# Substitutions in a nanobody against an Enterococcus DUF7736 protein

The target is a DUF7736 domain-containing protein from Enterococcus, and the sequence used may cover just one domain of it.

Target: MTDQEKVIFSAYTSIYISSNISAMHEYIESKIKRTLFSHELIDPEVQKEIREKVSSDYNKIDVTERKKVERALYE

Starting nanobody (VHH): QVQLQESGGGLVQAGGSLRLSCAASRSVFLIVQWNWYRQPPGMQRELVATIKRRGRTNYADSVKGRFTISRDRARNTVYLQMNSLKPEDTGVYYCNAKDVNNVLKNSDGYWGQGTQVTVSS

Folding the sequences together gives this model.
């Protein structure tokens, strides 16, 4: 999983697996096409918008690696 | 890098109890799994207990019902409560932690220096 894929994964799941918060912030803004304030990241409605906008990129992550990390995070 | 520091080992009589602690330093990456291993005298290191990020636990058959792994998220510390200790539980106990990169790369993760547990009859 590349650094950019970790950013995409973090944006989709709302669980940070990347150390680069600035890159995740910029990526999300590029997908939702508006300024993102830090307090919005915990808003369920904003989280849903982010998931919808990043889902195409998320689904391109290798499924084996994606599921391995998902199991690690949710078990 | 994560540094792990075990404590709480010692000499105890059979039937007794000990609680091991493993304090973790600040980590750059999210830690997703913690393990306790032990190395009995003259034997290979063996997995004793596992705790996952969301609390799922797993135990070696030899310790089920006697040992409990737990986490204090606020103190970034993992514990092993060891009850009904037996002489065969004697060994060096090691804390082990895996971050997301360790999981992705299938690497061993980070190890503590170990703490001696000796159970006398």
């Amino acid at each position: 999983m590349t650094d950019q894929e970790k950013v995409i994964f973090s944006a989709y799941t709302s669980i940070y697996i990347s150390s680069n918060i600035s890159a995740m912030h910029e990526y999300i803004e590029s997908k939702i096409k508006r300024t993102l304030f830090s307090h919005e990241l915990i808003d369920p409605e904003v989280q849903k918008e982010i998931r919808e906008k990043v889902s195409s990129d998320y689904n391109k992550i290798d499924v084996t690696e994606r599921k391995k990390v998902e199991r690690a995070l949710y078990e | 890098q994560v540094q792990l520091q075990e404590s709480g080992g010692g000499l105890v009589q059979a039937g007794g109890s000990l609680r091991l602690s493993c304090a973790a330093s600040r980590s750059v990456f999210l830690i997703v799994q913690w393990n306790w291993y032990r190395q009995p005298p003259g034997m290979q290191r063996e997995l004793v207990a596992t705790i996952k990020r969301r609390g799922r636990t797993n135990y070696a058959d030899s310790v089920k019902g006697r040992f409990t792994i737990s986490r204090d998220r606020a103190r970034n510390t993992v514990y092993l409560q060891m009850n009904s200790l037996k002489p065969e539980d004697t060994g060096v106990y090691y804390c082990n932690a895996k971050d997301v990169n360790n999981v992705l790369k299938n690497s061993d993760g980070y190890w503590g220096q170990g703490t001696q547990v000796t159970v006398s009859s």

The starting site ran along the target's C-terminal helix, from E65 to the terminal E75, and also took in M1, K6 and the loop residue I17. Numbering is sequential along each chain, not by an antibody scheme. All structures and outcomes here came from computation, not measurement, so real binding may differ. Each round made one substitution in the current lead, initially the starting nanobody.

## Round 1: R54S

With R54S, predicted binding came out stronger than for the starting design. In CDR2, R54 had rested against target Y74 and E75, with a main-chain hydrogen bond to E75. Serine gave up the packing but still bonded to the E75 backbone, while binder R53 lost its packing against target L73. A small polar residue may fit more comfortably beside the chain end. This became the current lead.

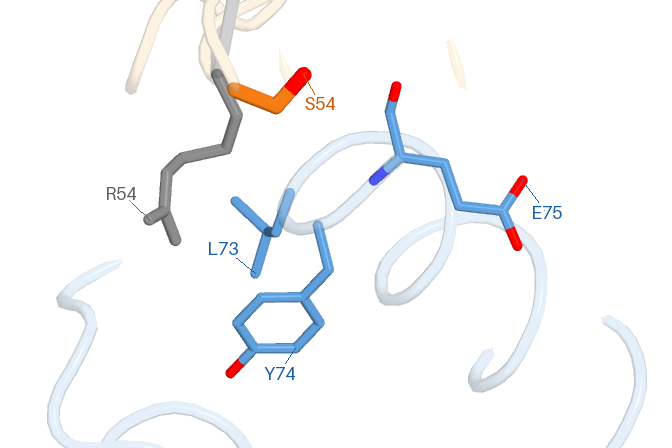
R54S near target L73, Y74 and E75, with the old side chain gray, the new one orange and target residues blue. Dashes in these pictures mark polar contacts in a single prediction; the discussion ignores those that don't recur across predictions.

## Round 2: R56W

Applied to the current lead, R56W strongly disfavored binding in the prediction. R56, in CDR2, had hydrogen-bonded to the backbone of target E75, whereas the tryptophan variant could not be placed reliably. A flexible cation plausibly suits that acidic terminus better than a bulky ring.

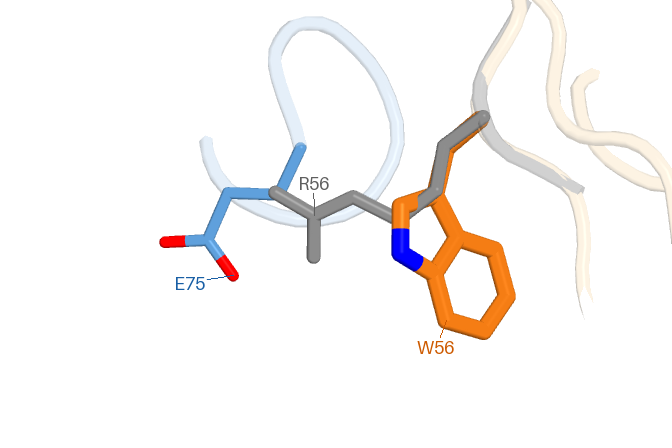
R56W overlaid on the earlier pose, beside target E75.

## Round 3: L30W

For L30W, the model expected binding to fall. L30, in CDR1, had only grazed target I15, Y16, I17 and L73. Tryptophan lay against I17, S18 and S19, and contacts shifted elsewhere: binder F29 reached target I21, but CDR3 lost its links to K6 and K68. The larger ring may have disturbed the overall fit.

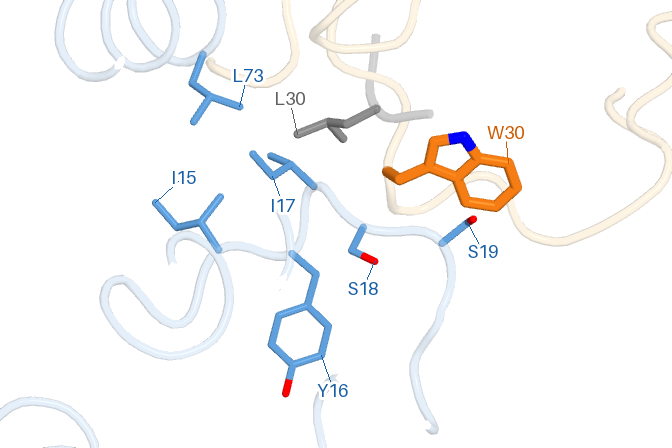
L30W with target residues I15 to S19 and L73.

## Round 4: N101G

The N101G variant showed sharply reduced predicted binding. The CDR3 asparagine had hydrogen-bonded to target K6, and with glycine no dependable binding mode emerged. Losing the amide, loosening the loop, or both could be responsible.

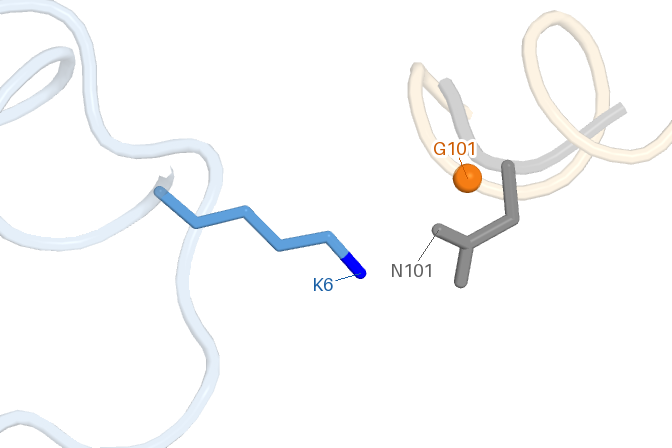
N101G beside target K6.

## Round 5: V100F

The predicted outcome for V100F was a large loss of affinity. V100, in CDR3, had nestled against target I17 and V69, but phenylalanine left the complex without a convincing arrangement. That hydrophobic spot probably has too little room for a ring.

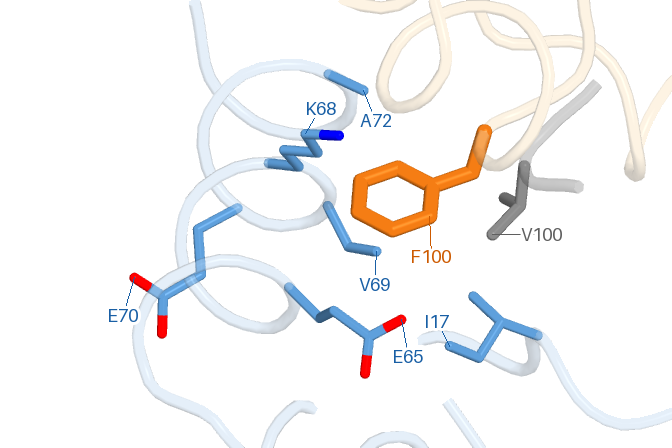
V100F overlaid on the earlier pose, near target I17, V69 and A72.

## Round 6: L104I

With L104I, modelled binding came out weaker than for the current lead. The CDR3 leucine had touched target M1, E65 and V69, and isoleucine kept only M1 and V69. Binder V103 gained a backbone hydrogen bond to target K68, while binder F29 lost touch with S19. Branching nearer the main chain may have spoiled the reach toward E65.

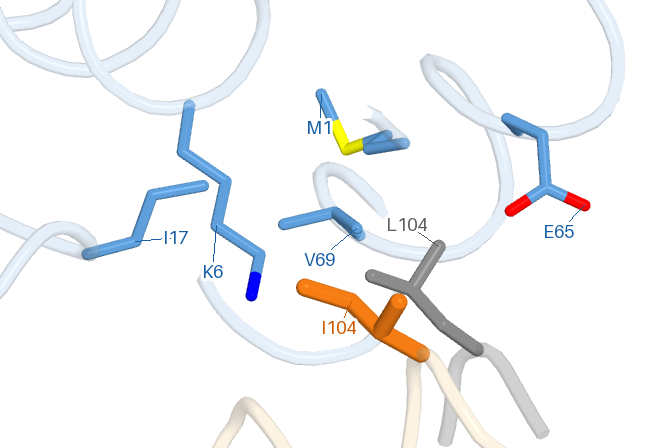
L104I with target M1, E65 and V69.

## Round 7: R53Y

R53Y strongly favored binding in the model. In CDR2, arginine had hydrogen-bonded to the backbone of target L73, whereas tyrosine lay against I15 and L73, nonpolar residues that likely welcome an aromatic face. CDR1 also changed: V28 gained backbone hydrogen bonding with target S19, and F29 traded S19 for K6. The design with R54S+R53Y became the current lead.

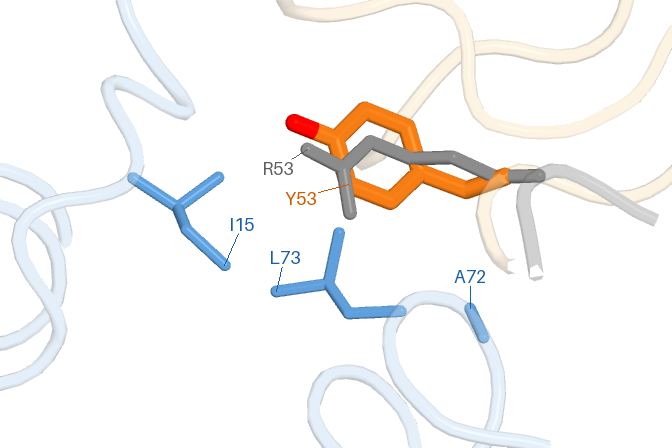
R53Y with target I15, A72 and L73.

## Round 8: K52R

For K52R, binding was expected to hold. The CDR2 lysine had only brushed target E75, and arginine made fuller contact with it. Both are cations, and the closer approach apparently added little, so K52 stayed.

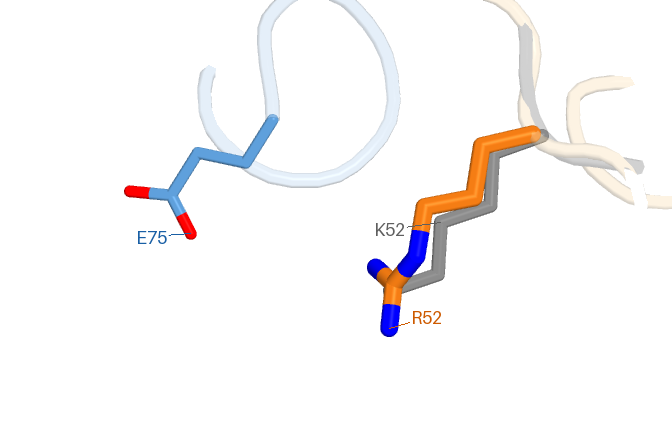
K52R beside target E75.

## Round 9: Y53K

The Y53K variant showed greatly reduced binding in the prediction. Tyrosine had covered target I15 and L73, while lysine yielded no trustworthy complex. Together with the original arginine, this suggested that the patch prefers a ring to a flexible, charged chain.

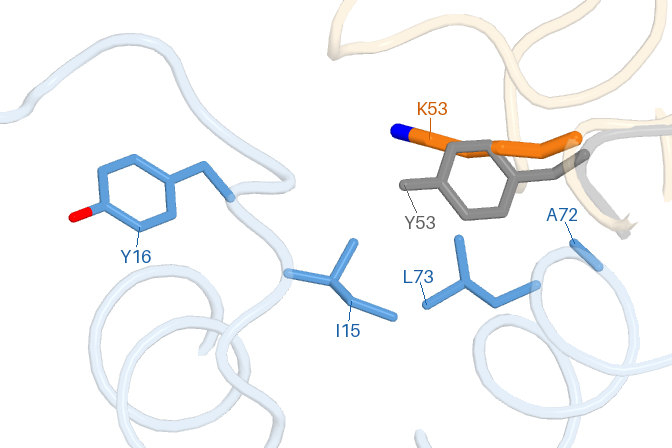
Y53K overlaid on the earlier pose, near target I15 and L73.

## Round 10: F29L

F29L brought a large predicted loss of affinity. The CDR1 phenylalanine had leaned on target K6 and S18, and the model could not settle on a placement for the leucine variant. Hydrophobicity alone seemed insufficient, perhaps because a flat ring covers the lysine's aliphatic stem better.

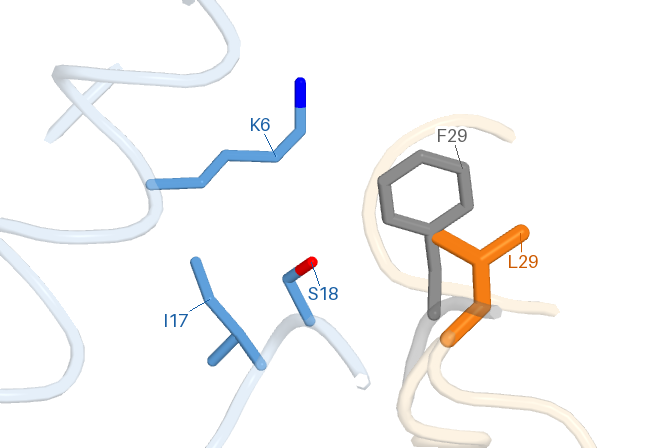
F29L overlaid on the earlier pose, near target K6, I17 and S18.

## Round 11: S27R

With S27R, computed binding came out weaker than for the current lead. S27, in CDR1, had only skimmed target S19, and arginine found no lasting partner. Binder V28 lost its hydrogen bonding to S19 and F29 came away from target K6, suggesting an indirect effect on loop shape.

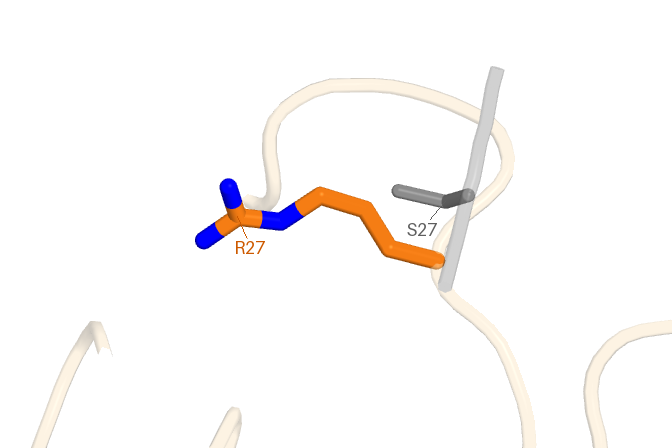
Close-up of S27R, with no target residue near enough to draw.

## Round 12: Y53F

Applied to the current lead, Y53F was predicted to be binding-neutral. Phenylalanine covered target I15 and L73 as tyrosine had, implying that the ring mattered and the hydroxyl was dispensable. Y53 was retained.

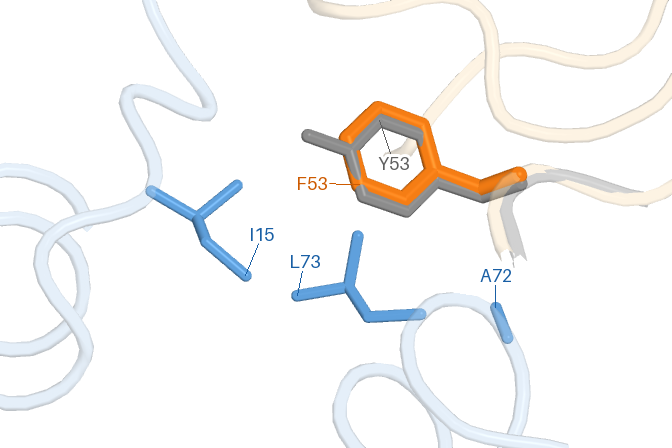
Y53F with target I15, A72 and L73.

## Round 13: S54W

For S54W, the model expected binding to drop. Tryptophan exchanged the serine's hydrogen bond to the target E75 backbone for one to the L73 backbone, and it touched I15 and Y74. As with arginine here, extra packing did not pay off, consistent with a position better suited to something small.

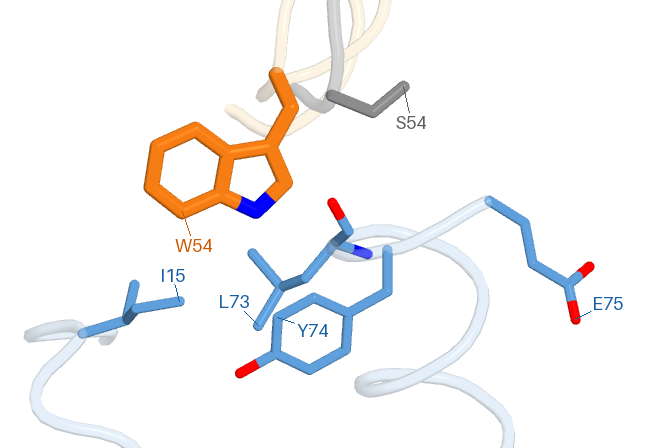
S54W with target I15, L73, Y74 and E75.

## Round 14: S27G

The S27G variant showed reduced predicted binding. Glycine lacked even the serine's light contact with target S19. Binder V28 again lost its hydrogen bonding to S19, and F29 moved from target K6 to S19. Since a larger and a smaller residue both broke the same contacts, serine probably helped shape CDR1.

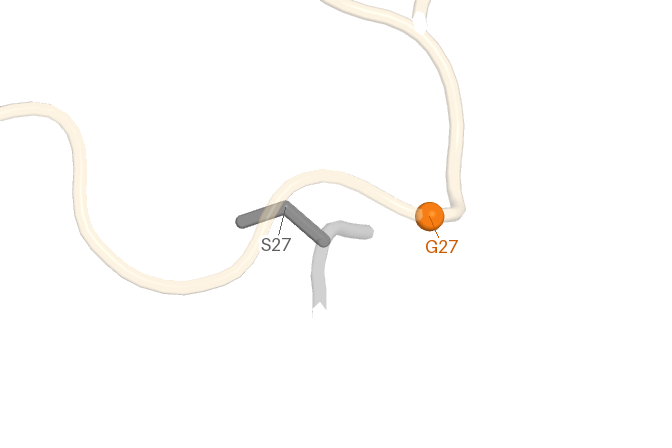
Close-up of S27G, with no target residue in drawing range.

## Round 15: V100I

The prediction for V100I was a loss of affinity. Isoleucine kept the valine's contact with target I17 but not with V69, and binder V28 and F29 lost their holds on target S19 and K6. Even one extra carbon seemed too much, though less disruptive than phenylalanine.

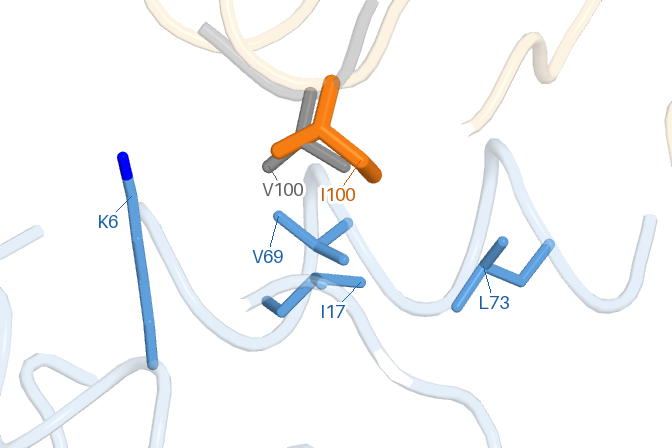
V100I with target K6, I17, V69 and L73.

## Round 16: L30Y

With L30Y, predicted binding came out far weaker than for the current lead. By now L30 both rested on target I17 and shared a main-chain hydrogen bond with it. Tyrosine spread over I17, S18 and S19 without that bond, and the nanobody shifted. Binder F29 left target K6 for Y16, S19 and I21, and V28 lost its bonding to S19. Like tryptophan, the ring appeared too bulky for this position.

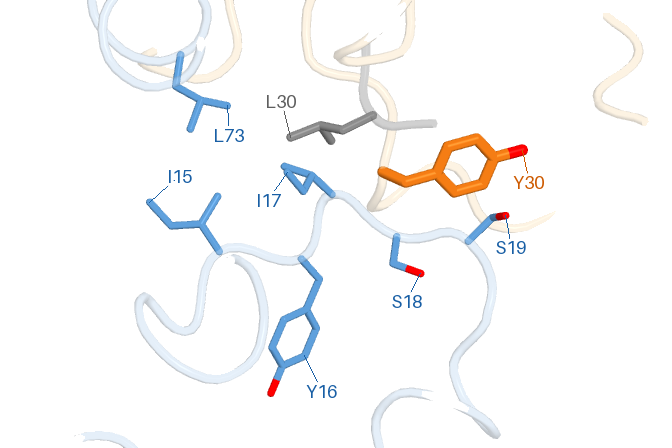
L30Y with target residues I15 to S19 and L73.

## Round 17: V103R

V103R heavily disfavored binding in the model. The CDR3 valine had sat against target K68 and A72 on the helix, whereas arginine gave no credible docked structure. Crowding and a positive charge next to K68 are both plausible causes.

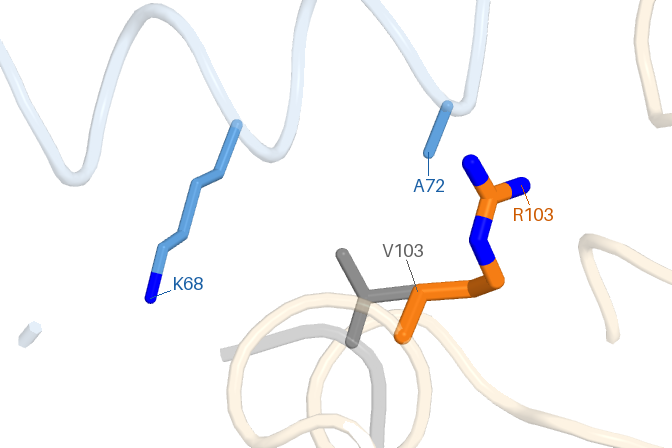
V103R overlaid on the earlier pose, near target K68 and A72.

## Round 18: V103T

For V103T, binding was expected to fall. Threonine retained the valine's contact with target K68 but lost A72. It is nearly the same shape, with a hydroxyl replacing a methyl, so the preference here was probably for a nonpolar surface.

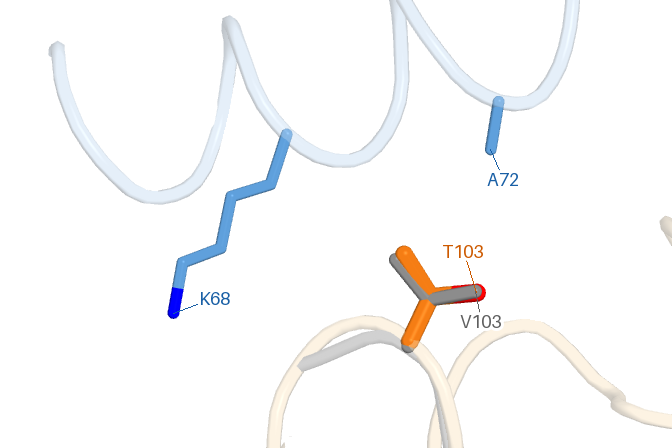
V103T with target K68 and A72.

## Round 19: S54P

The S54P variant showed much poorer predicted binding. Serine had hydrogen-bonded to the target E75 backbone, and with proline the placement became uncertain. Small size was apparently not enough: proline cannot donate a hydrogen bond and may also distort CDR2.

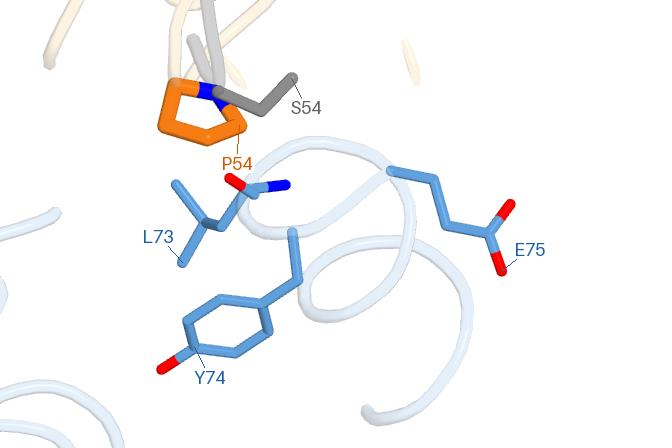
S54P overlaid on the earlier pose, near target L73, Y74 and E75.

## The resulting design

The best design overall was R53Y+R54S. It was predicted to bind far better than the start, and its interface was modelled with confidence.

Final sequence: QVQLQESGGGLVQAGGSLRLSCAASRSVFLIVQWNWYRQPPGMQRELVATIKYSGRTNYADSVKGRFTISRDRARNTVYLQMNSLKPEDTGVYYCNAKDVNNVLKNSDGYWGQGTQVTVSS

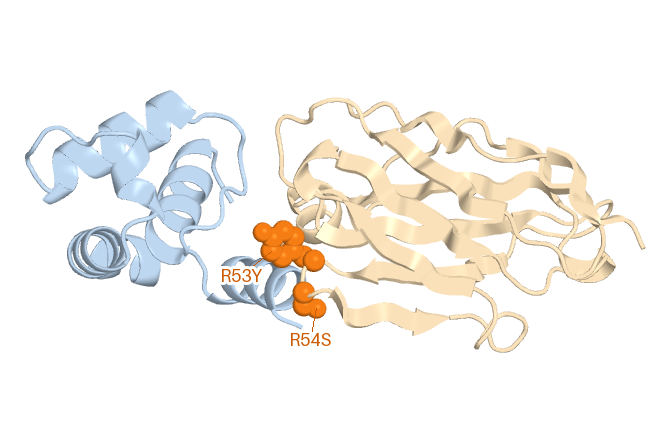
The whole final complex, with the target pale blue, the binder pale orange and the R53Y and R54S side chains as orange spheres.

## What this target wants from a binder

In CDR2, the predictions favored an aromatic ring, tyrosine or phenylalanine, at position 53 over target I15 and L73. They also favored a small hydrogen-bonding residue at 54 and arginine over tryptophan at 56, both meeting the E75 backbone. Position 52 accepted lysine or arginine.

In CDR1, they favored main-chain bonding from V28 and L30 to target S19 and I17, seemingly supported by serine at 27, along with the F29 ring against K6 and S18. V32 touched target A72 but was never varied.

In CDR3, they favored closely fitted aliphatic residues: V100 against target I17 and V69, V103 against K68 and A72, and L104 against M1, E65 and V69. N101 supplied a polar partner for K6.

The changes to avoid, by these predictions, were added bulk at 30, 54 or 100, positive charge at 53, polar or charged residues at 103, proline at 54 and glycine at 27 or 101. Even the conservative-looking F29L, V100I and L104I were disfavored, so side-chain shape appeared to matter as well as hydrophobicity.